Researcher: A loop histidine sits among charged side chains on our target, a multi-ubiquitin domain-containing protein from Streptomyces, and a 94-residue minibinder is designed to lie across it.

The target sequence is MTTADIQQQETGGKPVTVTVDGEPVEVPKRTTPNAVLGLAGIDAATHYLVRITGRHQHSFADRGEEEITVHERETFVSVSTGPTPTA

The starting binder is PSRAEIIRMLRTTFLALDDQFDAVKDEIDALEAKGESTFIEVMRLGYVLGKMRTVLAVIREALKGDEKRFYKYRNEFENFRLRFEGALARAAAQ

Predicted starting complex, target first:
């Protein structure tokens, strides 16, 4: 009840389609990086989200519960917290 | 109104501007797909971004002492700025 009410009023009603690791994922417009990873089937305990905007990369490492607004056709990648760094 | 009510109103205002930005950005994307000029629409996008910057300054004052919540809005604004700069650069290349 309370979570559904919050989704209707604060997390944004309409979903948007973004890409995560090259795959389309439908997510709420207002969400968190960990929720985006979860909807993409990626374990947020072992990965973090990065937003690619043009040539810029915005890392959400250690910010997985931060509320963010995502937009139609935005591009994300997941990065393992293990020894394989992103380049 | 209470501080919490003011913050909720500012969030609502910022999200309305988010929607306006997206609507103009959709127009730009459609024109780009057709190979048509986007100069006027990019100027409109910049106007919306300017309004977002003004609202962000008010949010900064309302969230004084809540740095994590303010930086969330600042990061969201920065993403809008980058999306605008990309659209502007593509328009200038035509």
């Amino acid at each position: 009840m309370t979570t559904a009410d919050i989704q209707q009023q604060e997390t944004g009603g309409k979903p948007v389609t973004v890409t995560v690791d090259g795959e389309p994922v439908e997510v709420p417009k207002r969400t968190t990086p960990n929720a985006v990873l979860g909807l993409a089937g990626i374990d947020a305990a072992t990965h973090y989200l990065v937003r690619i905007t043009g040539r810029h990369q915005h890392s959400f490492a250690d910010r997985g519960e931060e509320e963010i607004t995502v937009h139609e056709r935005e591009t994300f990648v997941s990065v393992s917290t293990g020894p394989t760094p992103t380049a | 109104p209470s501080r919490a009510e003011i913050i909720r109103m500012l969030r609502t205002t910022f999200l309305a501007l988010d929607d306006q930005f997206d609507a103009v950005k959709d127009e730009i994307d459609a024109l780009e797909a057709k190979g048509e000029s986007t100069f006027i629409e990019v100027m409109r996008l910049g106007y919306v971004l300017g309004k977002m910057r003004t609202v962000l300054a008010v949010i900064r004052e309302a969230l004084k002492g809540d740095e994590k919540r303010f930086y969330k809005y600042r990061n969201e604004f920065e993403n809008f700025r980058l999306r605008f700069e990309g659209a502007l650069a593509r328009a200038a290349a035509q």

How do they meet?

Modeller: All the structures and outcomes here are computed predictions, with no experimental check behind them. The binder's first helix faces the target's basic Lys29, Arg30 and Arg73. Its third helix crosses target strand residues from Arg51 to His58 and the loop carrying Glu66 and Glu67. Both helices touch the histidine you mention, His71.

Researcher: The first trial is Y71R, in the binder's third helix. What happens?

Modeller: The binder's Tyr71 has no lasting contact with the target. With arginine there, predicted affinity is essentially unchanged, and the starting design remains the current lead. The arginine finds no steady partner either, which probably explains the result.

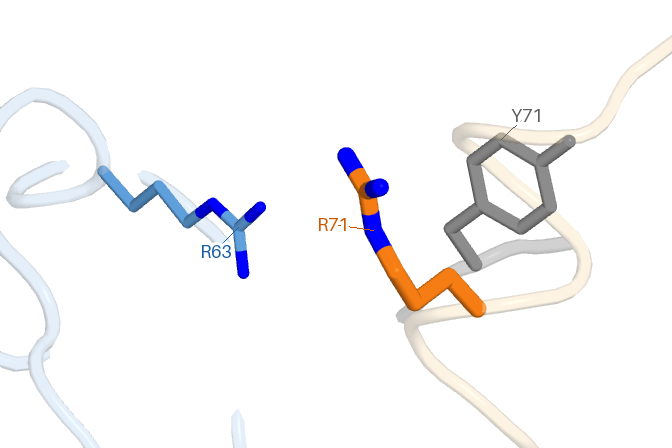
Y71R near target Arg63, with the old side chain in gray, the new one in orange and target residues in blue. The close-ups each come from a single predicted structure, whose polar contacts are dashed; a bond that most other predictions lack is treated as absent in the text.

Researcher: What about K72P, next door?

Modeller: Binder Lys72 rests against the target's Glu66 and Glu67. Computed binding stays about level, so the substitution is set aside. Proline still touches Glu66, while binder Glu76 trades a hydrogen bond to the backbone of target Thr69 for a salt bridge with target Arg51. These changes may roughly cancel.

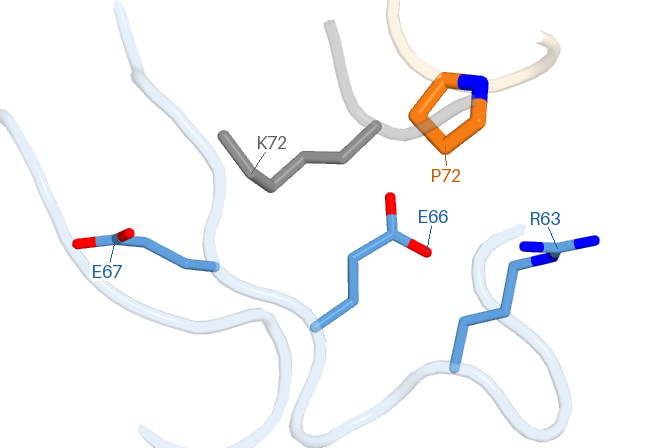
K72P with target Arg63, Glu66 and Glu67.

Researcher: And F80Q, further along that helix?

Modeller: Binder Phe80 lies against target His71. Predicted affinity rises, and this variant becomes the current lead. Glutamine keeps the contact, and the binder's Asp22 and Glu76 now hydrogen bond to the histidine. In exchange, binder Asp18 loses its bonds to target Lys29 and His71, and Glu76 lets go of the target's Thr69 backbone. A histidine ring can both donate and accept hydrogen bonds, so a slimmer, polar neighbour may help such partners settle around it.

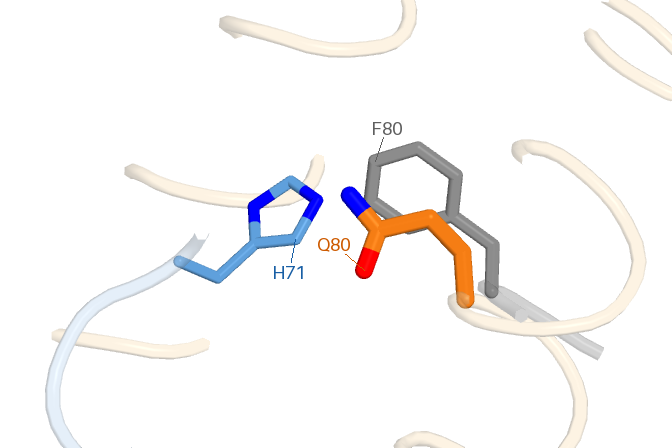
F80Q beside target His71.

Researcher: With Gln80 in place, what does D22L do?

Modeller: Asp22, in the binder's first helix, forms a salt bridge with target Lys29 and both touches and hydrogen bonds to target His71. Predicted affinity falls sharply. The variant has no reliable placement on the target, so its contacts cannot be described. Leucine offers neither charge nor a hydrogen-bonding side chain, which is the likely cost.

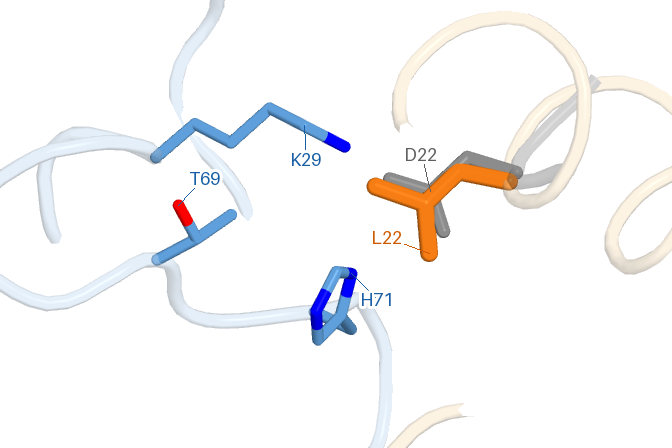
D22L laid onto the earlier design's pose, with target Lys29, Thr69 and His71.

Researcher: How does D19K fare, a turn earlier?

Modeller: In the current lead, binder Asp19 makes a salt bridge with target Arg30. Computed binding goes down a long way, and it becomes unclear where the binder sits. Reversing the charge plausibly turns attraction into repulsion beside the target's Lys29 and Arg30.

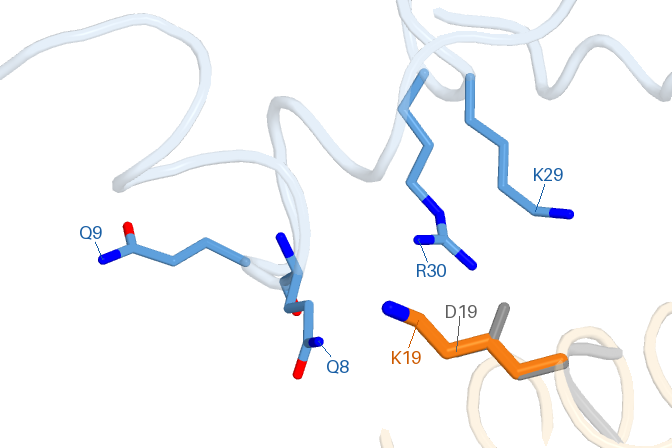
D19K placed on the earlier design's pose, with target Gln8, Gln9, Lys29 and Arg30.

Researcher: Suppose Y71R and K72P go in together.

Modeller: Binder Tyr71 still has no steady partner, and Lys72 now only grazes the target's Glu66 and Glu67. Predicted affinity is higher, and both substitutions join Gln80 in the current lead. Arg71 lies against target Glu66 and Arg63, despite sharing the latter's charge. Pro72 brushes the same glutamates as the lysine, and Gln80 eases away from target His71.

Neither substitution helps alone in the starting design, so they may depend on each other, on Gln80, or on both. This trial cannot separate those possibilities.

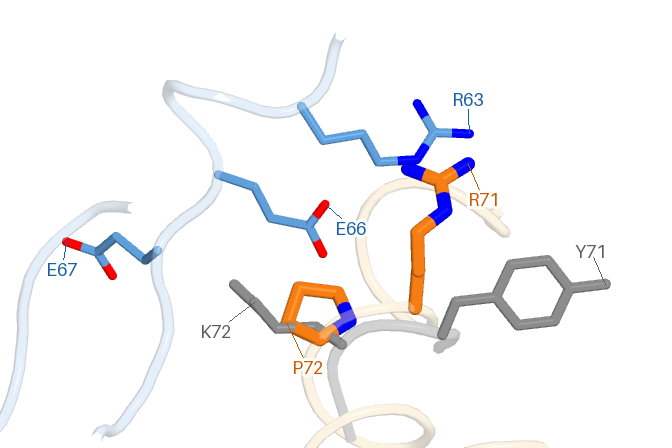
Y71R and K72P with target Arg63, Glu66 and Glu67.

Researcher: D19E keeps the charge and lengthens the side chain. What follows?

Modeller: Binder Asp19 by now pairs with both Lys29 and Arg30 of the target. Predicted affinity is lower with glutamate, which holds no steady contact. Negative charge alone seems insufficient, and the extra methylene may put the carboxylate out of position.

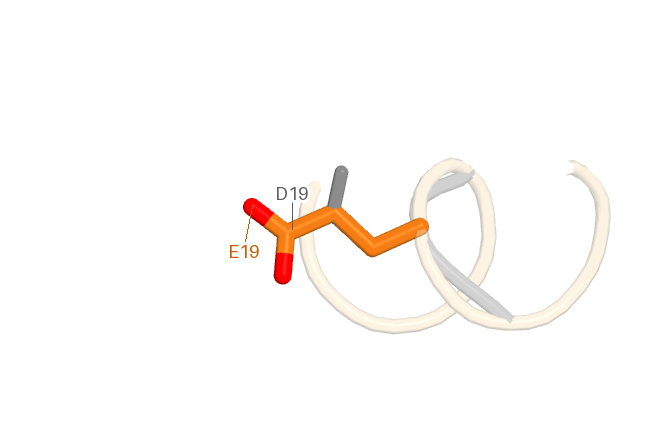
D19E with the old binder laid onto the new pose and no target residue close enough to draw.

Researcher: And D19N, which keeps the size and removes the charge?

Modeller: The same salt bridges to target Lys29 and Arg30 are at stake. Computed binding goes down. Asparagine only skims those residues, suggesting that a neutral amide cannot hold them as the carboxylate does.

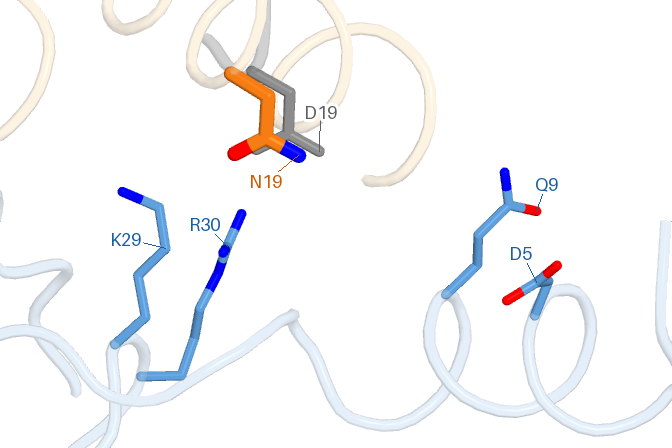
D19N with target Asp5, Gln9, Lys29 and Arg30.

Researcher: What of D29Q, further along the first helix?

Modeller: Binder Asp29 forms a salt bridge with target Arg73. Here predicted affinity falls. Glutamine still reaches the arginine with a hydrogen bond, but that is probably a weaker link than a pair of opposite charges.

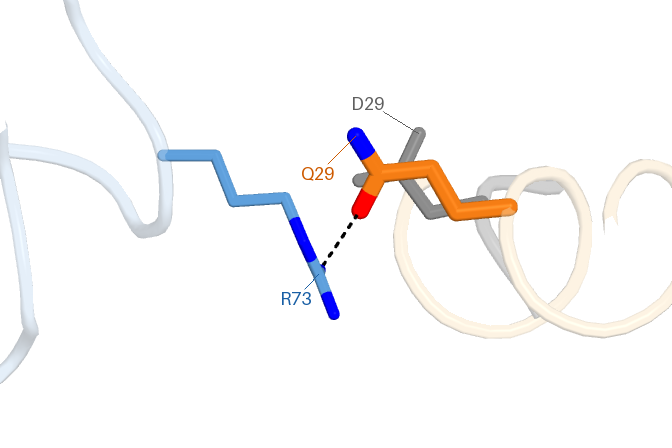
D29Q beside target Arg73.

Researcher: Back on the third helix, how does N75D compare?

Modeller: Binder Asn75 sits against target His58 and hydrogen bonds to target Glu66. Computed binding goes up, and Asp75 is carried into the current lead. It keeps the His58 contact and makes a salt bridge with target Arg63. That attraction appears to outweigh losing the hydrogen bond and placing a negative charge near Glu66.

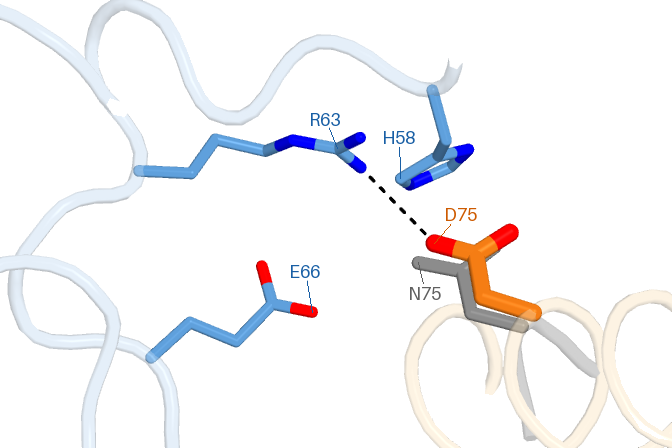
N75D with target His58, Arg63 and Glu66.

Researcher: What does an aromatic ring do in D19Y?

Modeller: It replaces the aspartate bridging the target's Lys29 and Arg30, and predicted affinity is lower. Tyrosine leans on Lys29 without either salt bridge, the likeliest reason for the drop. Elsewhere, binder Asp18 gains a hydrogen bond to target Thr69, and binder Arg11 comes close to the similarly charged Arg30.

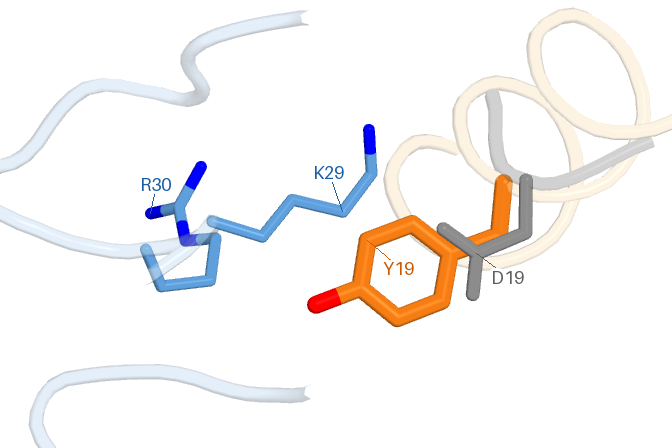
D19Y with target Lys29 and Arg30.

Researcher: The next trial combines D18H and D75A. How does it come out?

Modeller: Binder Asp18 has only glancing contact with target Arg30, Thr69 and His71. Binder Asp75 touches target His58 and pairs with Arg63, close to Glu66. Predicted affinity is far lower, and no dependable bound arrangement emerges. Alanine cannot make the Arg63 salt bridge, which may contribute, but the histidine could share the blame.

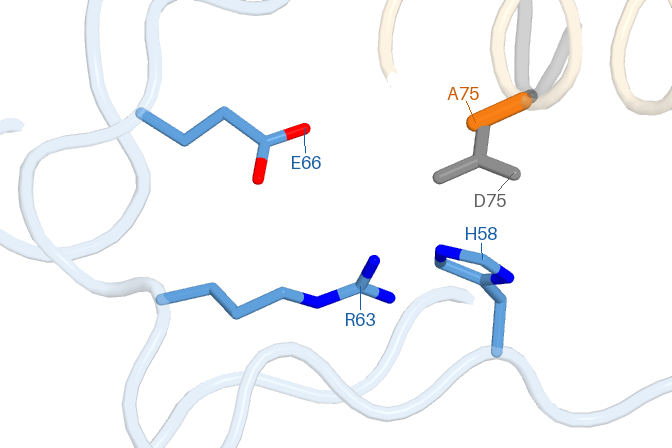
D75A with the variant laid onto the earlier design's pose, showing target His58, Arg63 and Glu66.

Researcher: What about D18V by itself?

Modeller: Again, binder Asp18 merely brushes target Arg30, Thr69 and His71. Predicted affinity holds about steady, and the current lead keeps its aspartate. Valine brushes the same residues, while binder Gln80 gains a hydrogen bond to His71. The charge at position 18 therefore looks dispensable, though that does not show that histidine would be tolerated.

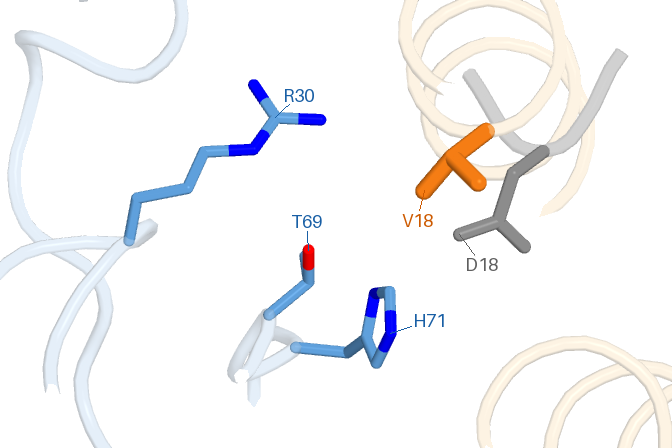
D18V with target Arg30, Thr69 and His71.

Researcher: And L15V together with Q80Y?

Modeller: Leu15, in the binder's first helix, rests on target Arg30, and Gln80 lightly touches target His71. Computed binding goes down steeply. Valine still meets Arg30, and tyrosine lies against His71. Target Lys29 switches its salt bridge from binder Asp19 to Asp18, and binder Glu76 gains one with target Arg51. A bulky ring by the histidine or a shorter side chain by Arg30 could shift the helices, but neither substitution is tested alone.

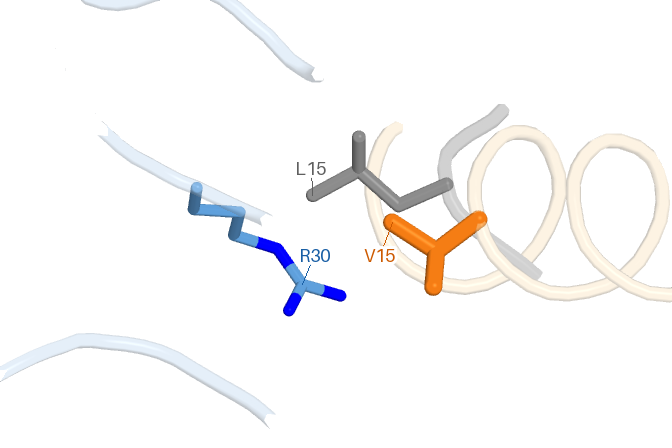
L15V beside target Arg30.

Researcher: What happens with V58A, in the binder's second helix?

Modeller: Val58 makes no lasting contact with the target. There is no appreciable change in predicted affinity, and the substitution is not kept. Alanine makes no steady contact either, as fits a position away from the interface.

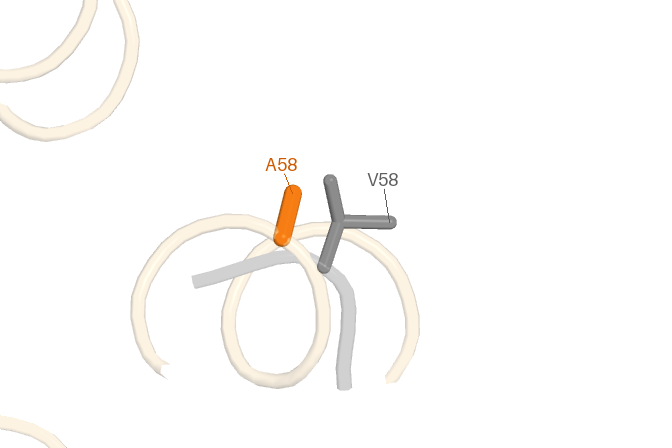
V58A, with no target residue near enough to draw.

Researcher: D29E and R71K both preserve charge. What do they do together?

Modeller: Binder Asp29 lies against target Arg73 in a salt bridge. Binder Arg71 lies against target Arg63 and now forms a salt bridge with target Glu66. Predicted affinity falls by a large margin. Glu29 keeps the Arg73 contacts, but Lys71 loses both the packing and the salt bridge while staying near the positive Arg63. Binder Pro72 also leaves Glu66, and Gln80 settles against target His71.

Arginine's flat guanidinium group can stack on another arginine while bonding to a carboxylate, which lysine does poorly. That points toward position 71, although the paired trial cannot establish it.

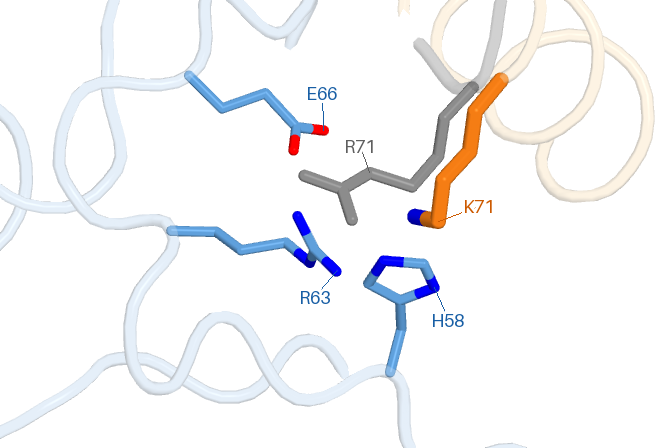
R71K with target His58, Arg63 and Glu66.

Researcher: How does D19Q fare?

Modeller: Binder Asp19 starts out paired with target Lys29 and Arg30. With glutamine, computed binding goes down. The new side chain has no steady partner, and binder Arg11 ends up near the positive Arg30. Like the other replacements here, it suggests that the position needs both short reach and negative charge.

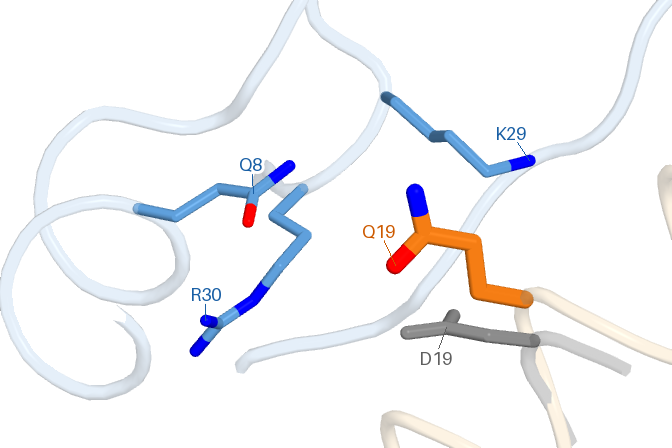
D19Q with target Gln8, Lys29 and Arg30.

Researcher: Which design is best overall?

Modeller: The one carrying F80Q, Y71R, K72P and N75D. Its predicted affinity is far higher than the starting design's, and its interface is modelled with confidence.

Its sequence is PSRAEIIRMLRTTFLALDDQFDAVKDEIDALEAKGESTFIEVMRLGYVLGKMRTVLAVIREALKGDEKRFRPYRDEFENQRLRFEGALARAAAQ

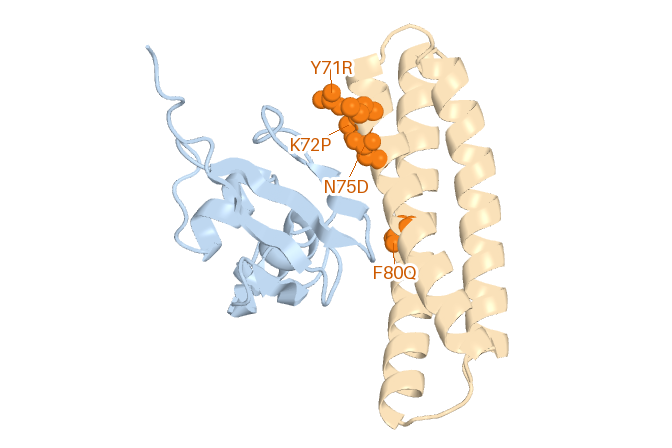
The whole final complex, with the target in pale blue, the binder in pale orange and side chains that differ from the start as orange spheres.

Researcher: So what does this target want from a binder?

Modeller: The predictions favor an acidic face on the first helix: Asp19 for target Lys29 and Arg30, Asp22 for target Lys29 and His71, and Asp29 for target Arg73. Binder Asp26 also pairs with Arg73, Arg11 pairs with target Glu67, and Leu15 rests on Arg30, though no trial isolates their contributions.

On the third helix, they favor Arg71, alongside Pro72, and Asp75 as opposite charges for the target's Glu66 and Arg63 respectively. Glutamine is preferred to phenylalanine at position 80, with binder Glu76 and Arg83 meeting target His71. Binder Asn79 contacts target Arg51, Thr53 and Glu74, and binder Leu82 covers target Thr53 and His56, but neither is varied.

Binder positions 18 and 58 tolerate valine and alanine respectively. The predictions argue against neutralizing the acids at 19, 22 or 29, and strongly against lysine at 19 or leucine at 22. They also warn against assuming that a substitution is safe because it preserves charge, since this surface appears to select for side-chain length and shape as well.